An arginine on a strand of the target, the transposase IS110-like N-terminal domain-containing protein from bacteria, was the landmark of this site. Small side chains flanked it, and a nearby helix presented a leucine and a phenylalanine alongside two lysines.

Target: MENIIYIGMDVHKESFSLCALHGATGEIVREARCASNVSLVKKFVEKLKTKYGEDIKIKAGYEAGCLGYSLHNLLEQNGIDCDILAPTTMYSSSKNKMVKNDKFDAKMIALNLANGTYKEVYVPEEEII

Starting 64-residue minibinder: SDREELAAIEAGQYLAEEAEANGRYKDADRLFELAFGIVEAYSEKDKARRVQDLKDMIDYVRNN

In silico complex, binder last:
Amino acid sequence: MENIIYIGMDVHKESFSLCALHGATGEIVREARCASNVSLVKKFVEKLKTKYGEDIKIKAGYEAGCLGYSLHNLLEQNGIDCDILAPTTMYSSSKNKMVKNDKFDAKMIALNLANGTYKEVYVPEEEII
Amino acid sequence: SDREELAAIEAGQYLAEEAEANGRYKDADRLFELAFGIVEAYSEKDKARRVQDLKDMIDYVRNN
């Protein structure tokens, strides 16, 4: 069975909420709140790899918003595979959709990543200047 | 409070990066571990303790 961890990211201007879900077990294995800096997401991934093995695959993702592709490109440049999820295509069936904090949104994104219940936003290739 | 929690997390994570850049790897690792672990609190009292532990480590690293 493939070891893959899905990381749902709820992106705000000054912070990220992260939810790591293990694909083989369906369990949330780690959550975190961090400053909105890709280096901190890298550190979060490094700690997951320390626990689950350096060969574990990581798939991150966040909901498309007004900030566009820059976070995706930074994550990819730092070796973190990332999808941008189209907001209107994600599965949400919970009647308890009242958001307590960003953790609900990060968990929802992680679940959609793991289940494939979303459409990926196309990210144009960036030109090298 | 939520603002106090985020402020401590941000301060600790940035200080951890600085400590790492200065070769203080154990201090940096402790700061990252404390900051990331706050979300794992199982009660508001436990969260307050974890936030205070992070603040104490920040003060330690800044003064040493």

Nothing here was measured at the bench; the structures and all changes in binding were computed. Binder helix 1 lay across that arginine, R33, while helix 2 faced target R30, F44 and K47. Each variant was built on the best design so far, which I call the template.

The Q13E/E17L variant's predicted affinity increased. In helix 1, E13 stayed against target C34 and L40 and kept a hydrogen bond to the A35 backbone, but lost the one to R33. Binder L17 traded a hydrogen bond with target S39 for packing against S39 and L40, and binder Y14 reached target N37. Leucine plausibly suited the nonpolar L40 better than glutamate did, though neither substitution was tested alone. This became the template.

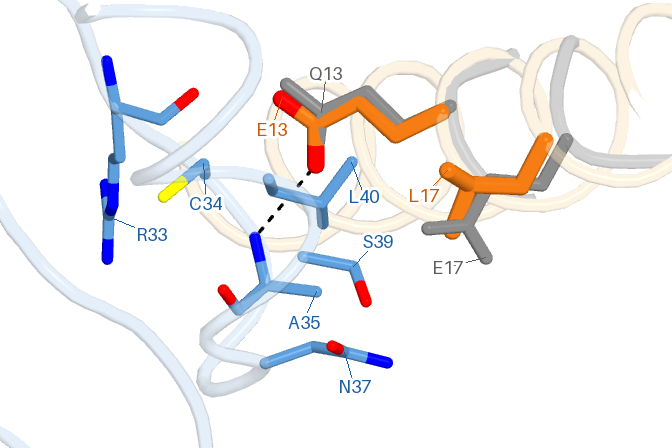
Q13E/E17L near target R33, A35, S39 and L40, with old side chains gray, new ones orange and target residues blue. Throughout, dashed lines are the polar contacts of just the one model drawn; the discussion ignores those that don't recur across predictions.

L17F/F36G greatly weakened predicted binding. The variant could not be placed reliably, so only the old contacts offered clues. In helix 2, F36 had rested against target A32, K43 and F44. Glycine would empty that space and could loosen the helix, while F17 added bulk near target L40.

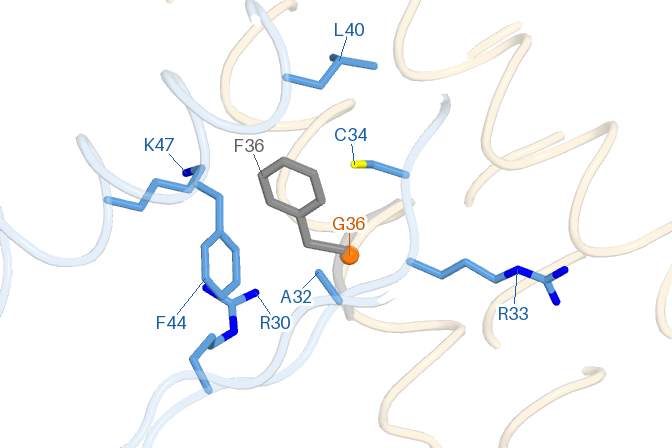
F36G overlaid on the template pose, near target A32, F44 and K47.

F32P/E33M was modelled as a much weaker binder than the template, with no dependable placement. Binder F32 had covered target L40 and K43, and E33 had paired with target R30 and K47. Both the ring and the charge were removed, and proline probably distorted helix 2 as well.

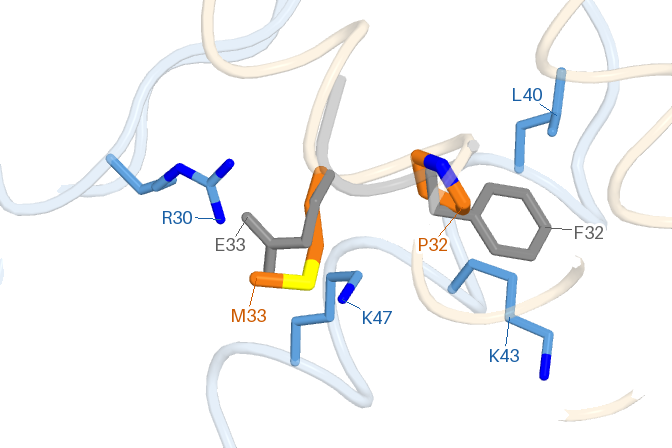
F32P/E33M overlaid on the template pose, near target R30, L40, K43 and K47.

Bottom line on E13Q/Y14D: far poorer predicted binding. The binder's position was uncertain. Glutamine 13 had been accommodated in the starting design, so suspicion fell on replacing the Y14 ring, which had leaned on target A35 and N37, with a short, charged side chain.

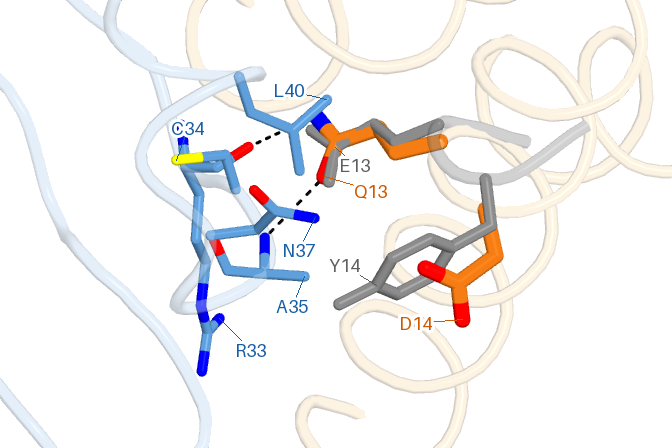
E13Q/Y14D near target R33, A35, N37 and L40.

With Y14N alone, computed affinity decreased. Asparagine made no consistent contact where tyrosine had met target A35 and N37, suggesting that this helix 1 position needed the ring's reach and surface.

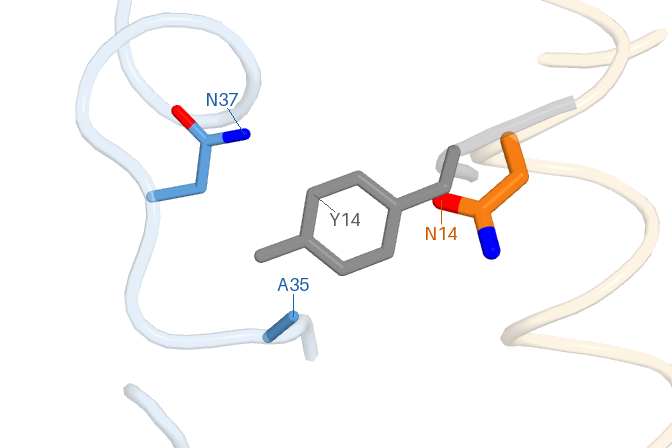
Y14N beside target A35 and N37.

L6F/E33R sharply weakened modelled binding and left the bound arrangement unresolved. In helix 1, L6 had fitted against target S15 and R33, where phenylalanine may have been too large. The new arginine put a positive charge where glutamate had paired with target R30 and K47, inviting repulsion.

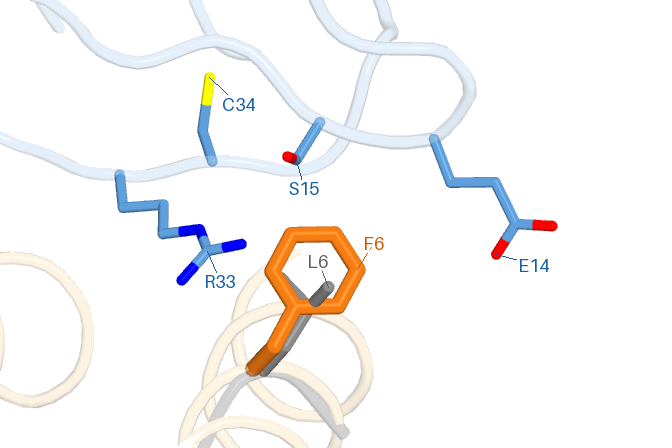
L6F overlaid on the template pose, near target S15 and R33.

Relative to the template, L17I/E40K was a far weaker binder in the prediction, without a credible pose. Binder E40, in helix 2, had formed a salt bridge with target R30 and a hydrogen bond to the E31 backbone. Lysine would likely repel R30, and branched isoleucine may also have fitted less well on target L40.

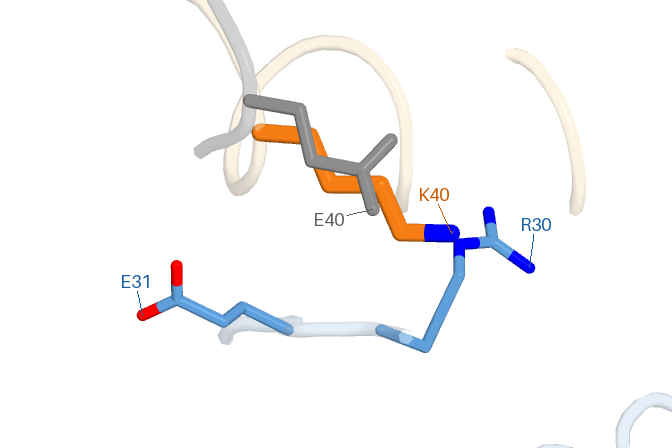
E40K overlaid on the template pose, near target R30 and E31.

For E10H/L17Y, the result was much poorer predicted binding, and no trustworthy complex emerged. Binder E10 had touched target A35, and L17 target S39 and L40. Both aromatics tried at binder position 17 had now fared badly, hinting at limited room, but each came with another substitution.

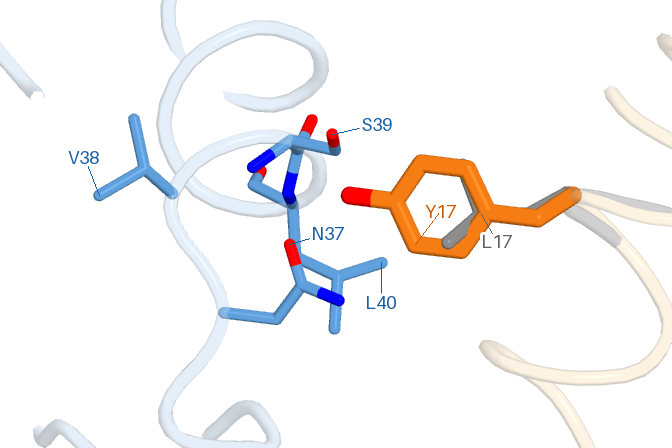
L17Y overlaid on the template pose, near target N37, S39 and L40.

The I9V/E33D variant's expected affinity fell. In helix 1, valine only grazed target R33, on which isoleucine had packed, and binder D33 still paired with target K47 but no longer with R30. Binder D2 and Y14 also lost their contacts with target R33 and N37, respectively. The shorter reach of either new side chain could have been responsible.

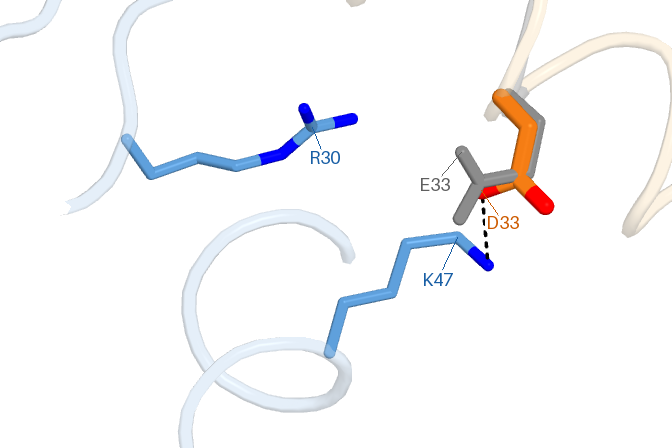
E33D near target R30 and K47.

D2P/E33Q weakened predicted binding severely, leaving no reliable structure to inspect. Binder D2, at the start of helix 1, had paired with target R33, and binder E33 with target R30 and K47. Removing both acids presumably cost attraction to this basic surface.

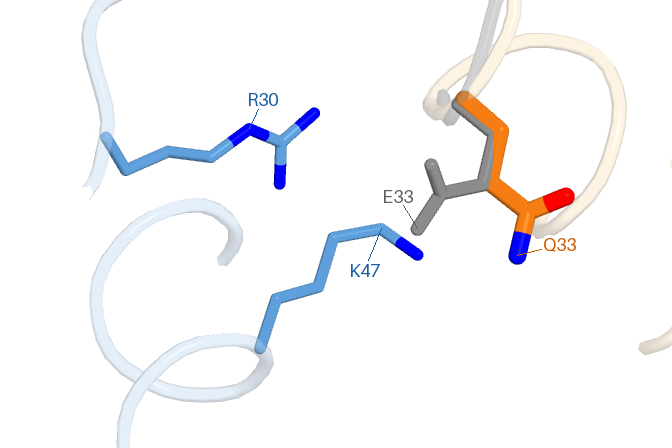
E33Q overlaid on the template pose, near target R30 and K47.

V39M was predicted to be a stronger binder than the template. This helix 2 position shifted from target E31 and A32 to A32 and R33, perhaps because a longer, flexible side chain could lie farther along the strand. Binder E40 gained packing against target R30, although binder D2 lost its salt bridge. The substitution was carried forward.

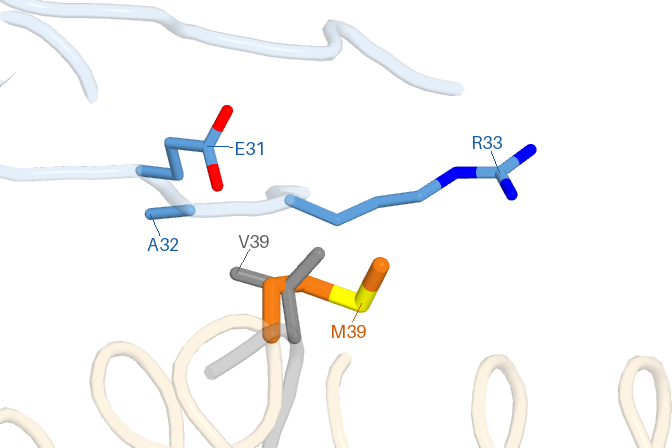
V39M beside target E31, A32 and R33.

Bottom line on F32Y/M39Y: much poorer computed binding, with the docking left in doubt. Binder F32 had lain against target K43 and K47, and M39 against target A32 and R33. A rigid ring may have crowded the strand, or the extra hydroxyl at binder position 32 may have been hard to bury.

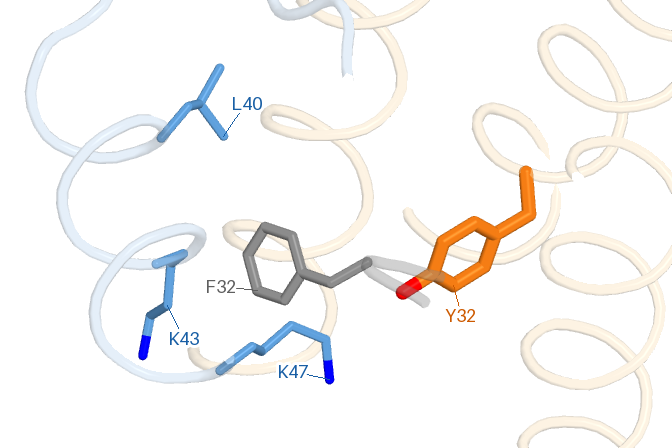
F32Y overlaid on the template pose, near target L40, K43 and K47.

Modelled affinity rose with E13Q/E33D. Binder Q13 again hydrogen-bonded to the backbone of both target R33 and A35, binder D33 kept the salt bridge to target K47, and binder L6 picked up target S15. An amide can donate as well as accept hydrogen bonds, which probably suited the exposed backbone. Both substitutions had appeared in losing pairs, a reminder that a pair's outcome says little about either member. Both joined the template.

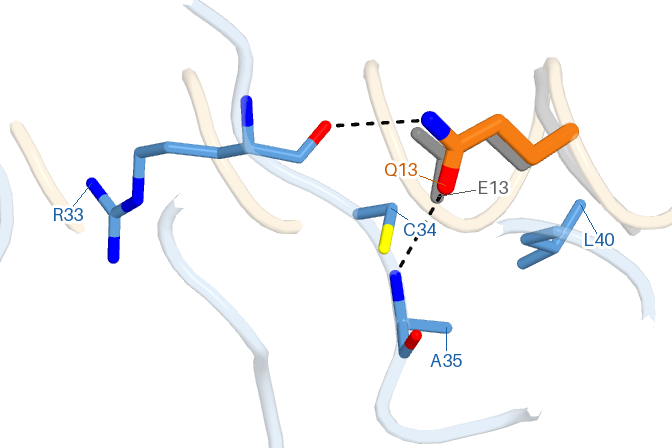
E13Q near target R33, C34, A35 and L40.

E10K/M39Q strengthened predicted binding. Binder K10 stayed on target A35 and added a salt bridge to target E14, an acid that had sat close to the like-charged E10 in the starting design. Binder Q39 spanned target E31, A32 and R33. Elsewhere, binder E5 paired with target R33, while E40 lost its packing on target R30. Better charge matching and broader strand coverage could each have helped, and this became the template.

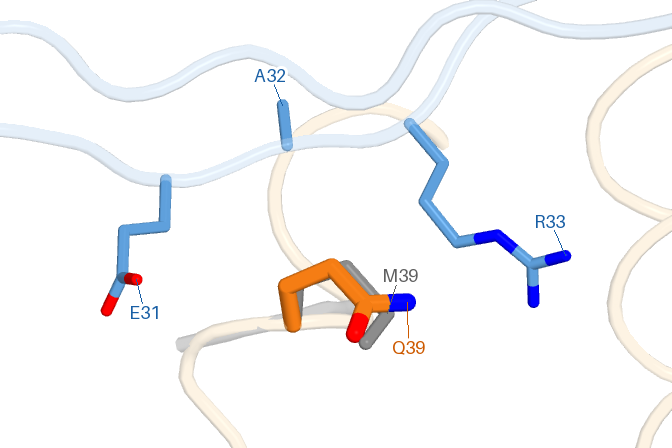
M39Q beside target E31, A32 and R33.

D2M/Q13F came out as a far weaker binder in the model and could not be positioned with confidence. Methionine could not replace the salt bridge from binder D2 to target R33, nor could phenylalanine supply glutamine's hydrogen bonds to the target backbone. Either loss may have mattered.

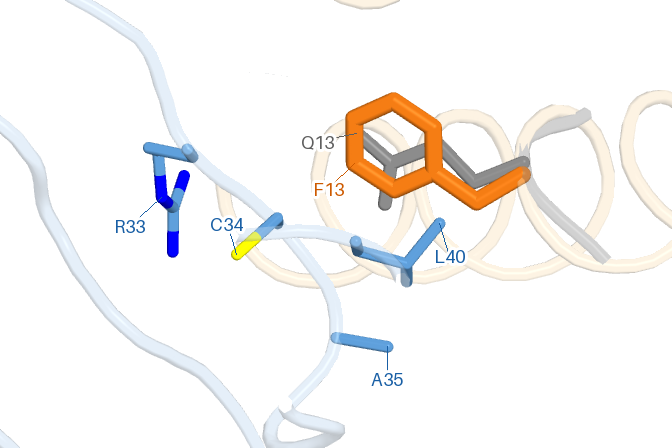
Q13F overlaid on the template pose, near target R33, C34, A35 and L40.

For Q13E/F36W, predicted binding was essentially unaffected. Binder W36 kept the contacts of phenylalanine and added target K47, and binder E40 gained a hydrogen bond to the target E31 backbone. Against that, binder E13 lost the bond to the target R33 backbone, and binder Y14, D33 and Q39 let go of target N37, K47 and R33, respectively. Gains and losses may have cancelled, and the template stayed as it was.

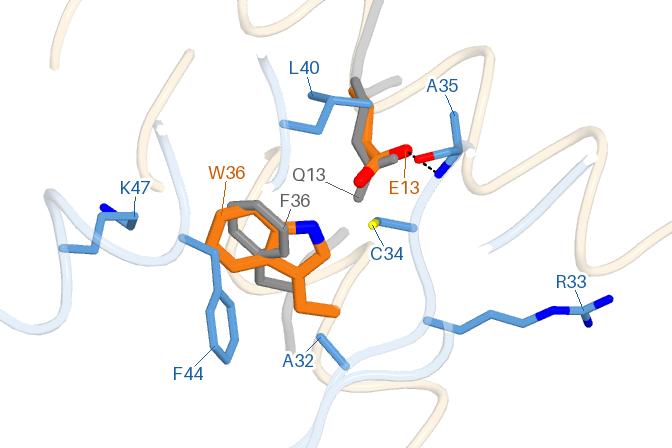
Q13E/F36W near target A32, R33, A35, F44 and K47.

The Q13N/D29L variant's computed affinity dropped steeply, and its placement was unreliable. Asparagine may have been too short to reach the target backbone as Q13 had, while leucine removed the helix 2 charge that had paired with target K47.

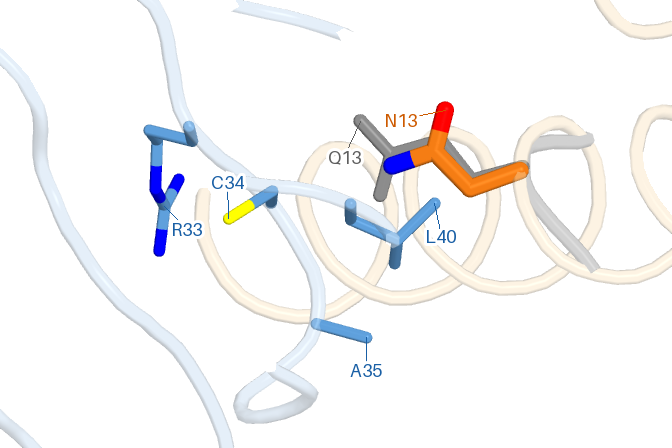
Q13N overlaid on the template pose, near target R33, C34, A35 and L40.

I9E/E40V weakened predicted binding. Binder E9 stayed against target R33 and formed a salt bridge with it, but binder E5 lost its own. Binder V40 touched target E31 instead of pairing with R30, and binder Q39 came away from target E31 and A32. The new salt bridge apparently just displaced an existing one, leaving the other losses uncompensated.

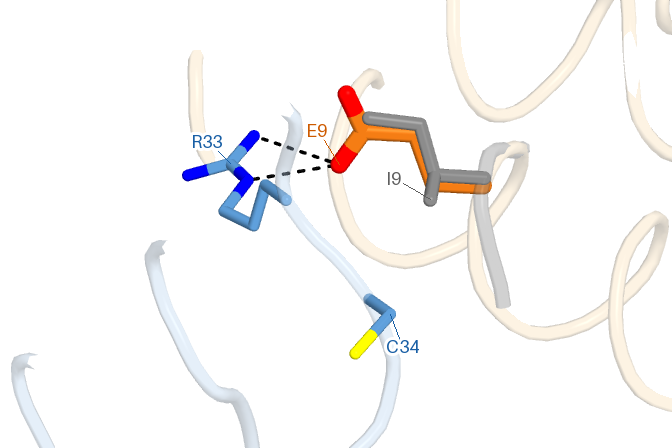
I9E beside target R33 and C34.

The best design overall was the template produced by E10K/M39Q. It differed from the start by E10K/E17L/E33D/V39Q and was predicted to bind far better, through a confidently modelled interface.

Final design: SDREELAAIKAGQYLALEAEANGRYKDADRLFDLAFGIQEAYSEKDKARRVQDLKDMIDYVRNN

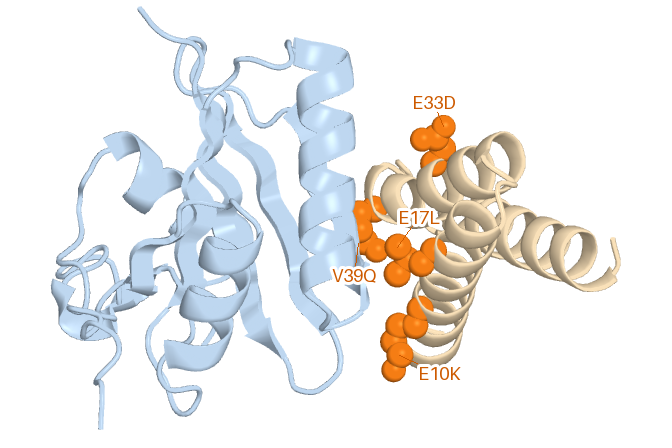
The final complex, with the target pale blue, the binder pale orange and side chains that differ from the start as orange spheres.

On binder helix 1, the predictions favored glutamine at 13 for hydrogen bonds to the target's strand backbone, though glutamate was tolerated. They also favored aliphatic L6 and I9 against target R33, tyrosine at 14 over target A35 and N37, and leucine at 17 on target L40. On helix 2, they favored aromatics at 32 and 36 against the target helix and a long, flexible methionine or glutamine at 39. Around these, the preferred charges complemented the target's: binder acids at 2 and 5 for R33, at 20 for K43, at 29 and 33 for K47 and at 40 for R30, plus lysine at 10 for E14.

Predicted binding suffered in variants that removed or reversed the acids at binder positions 2, 29, 33 or 40, introduced proline or glycine into a helix, shortened Y14, or put aromatics at 6, 13, 17 or 39. Only Y14N and V39M were tested alone, so the other preferences remained inferences from paired substitutions and modelled contacts.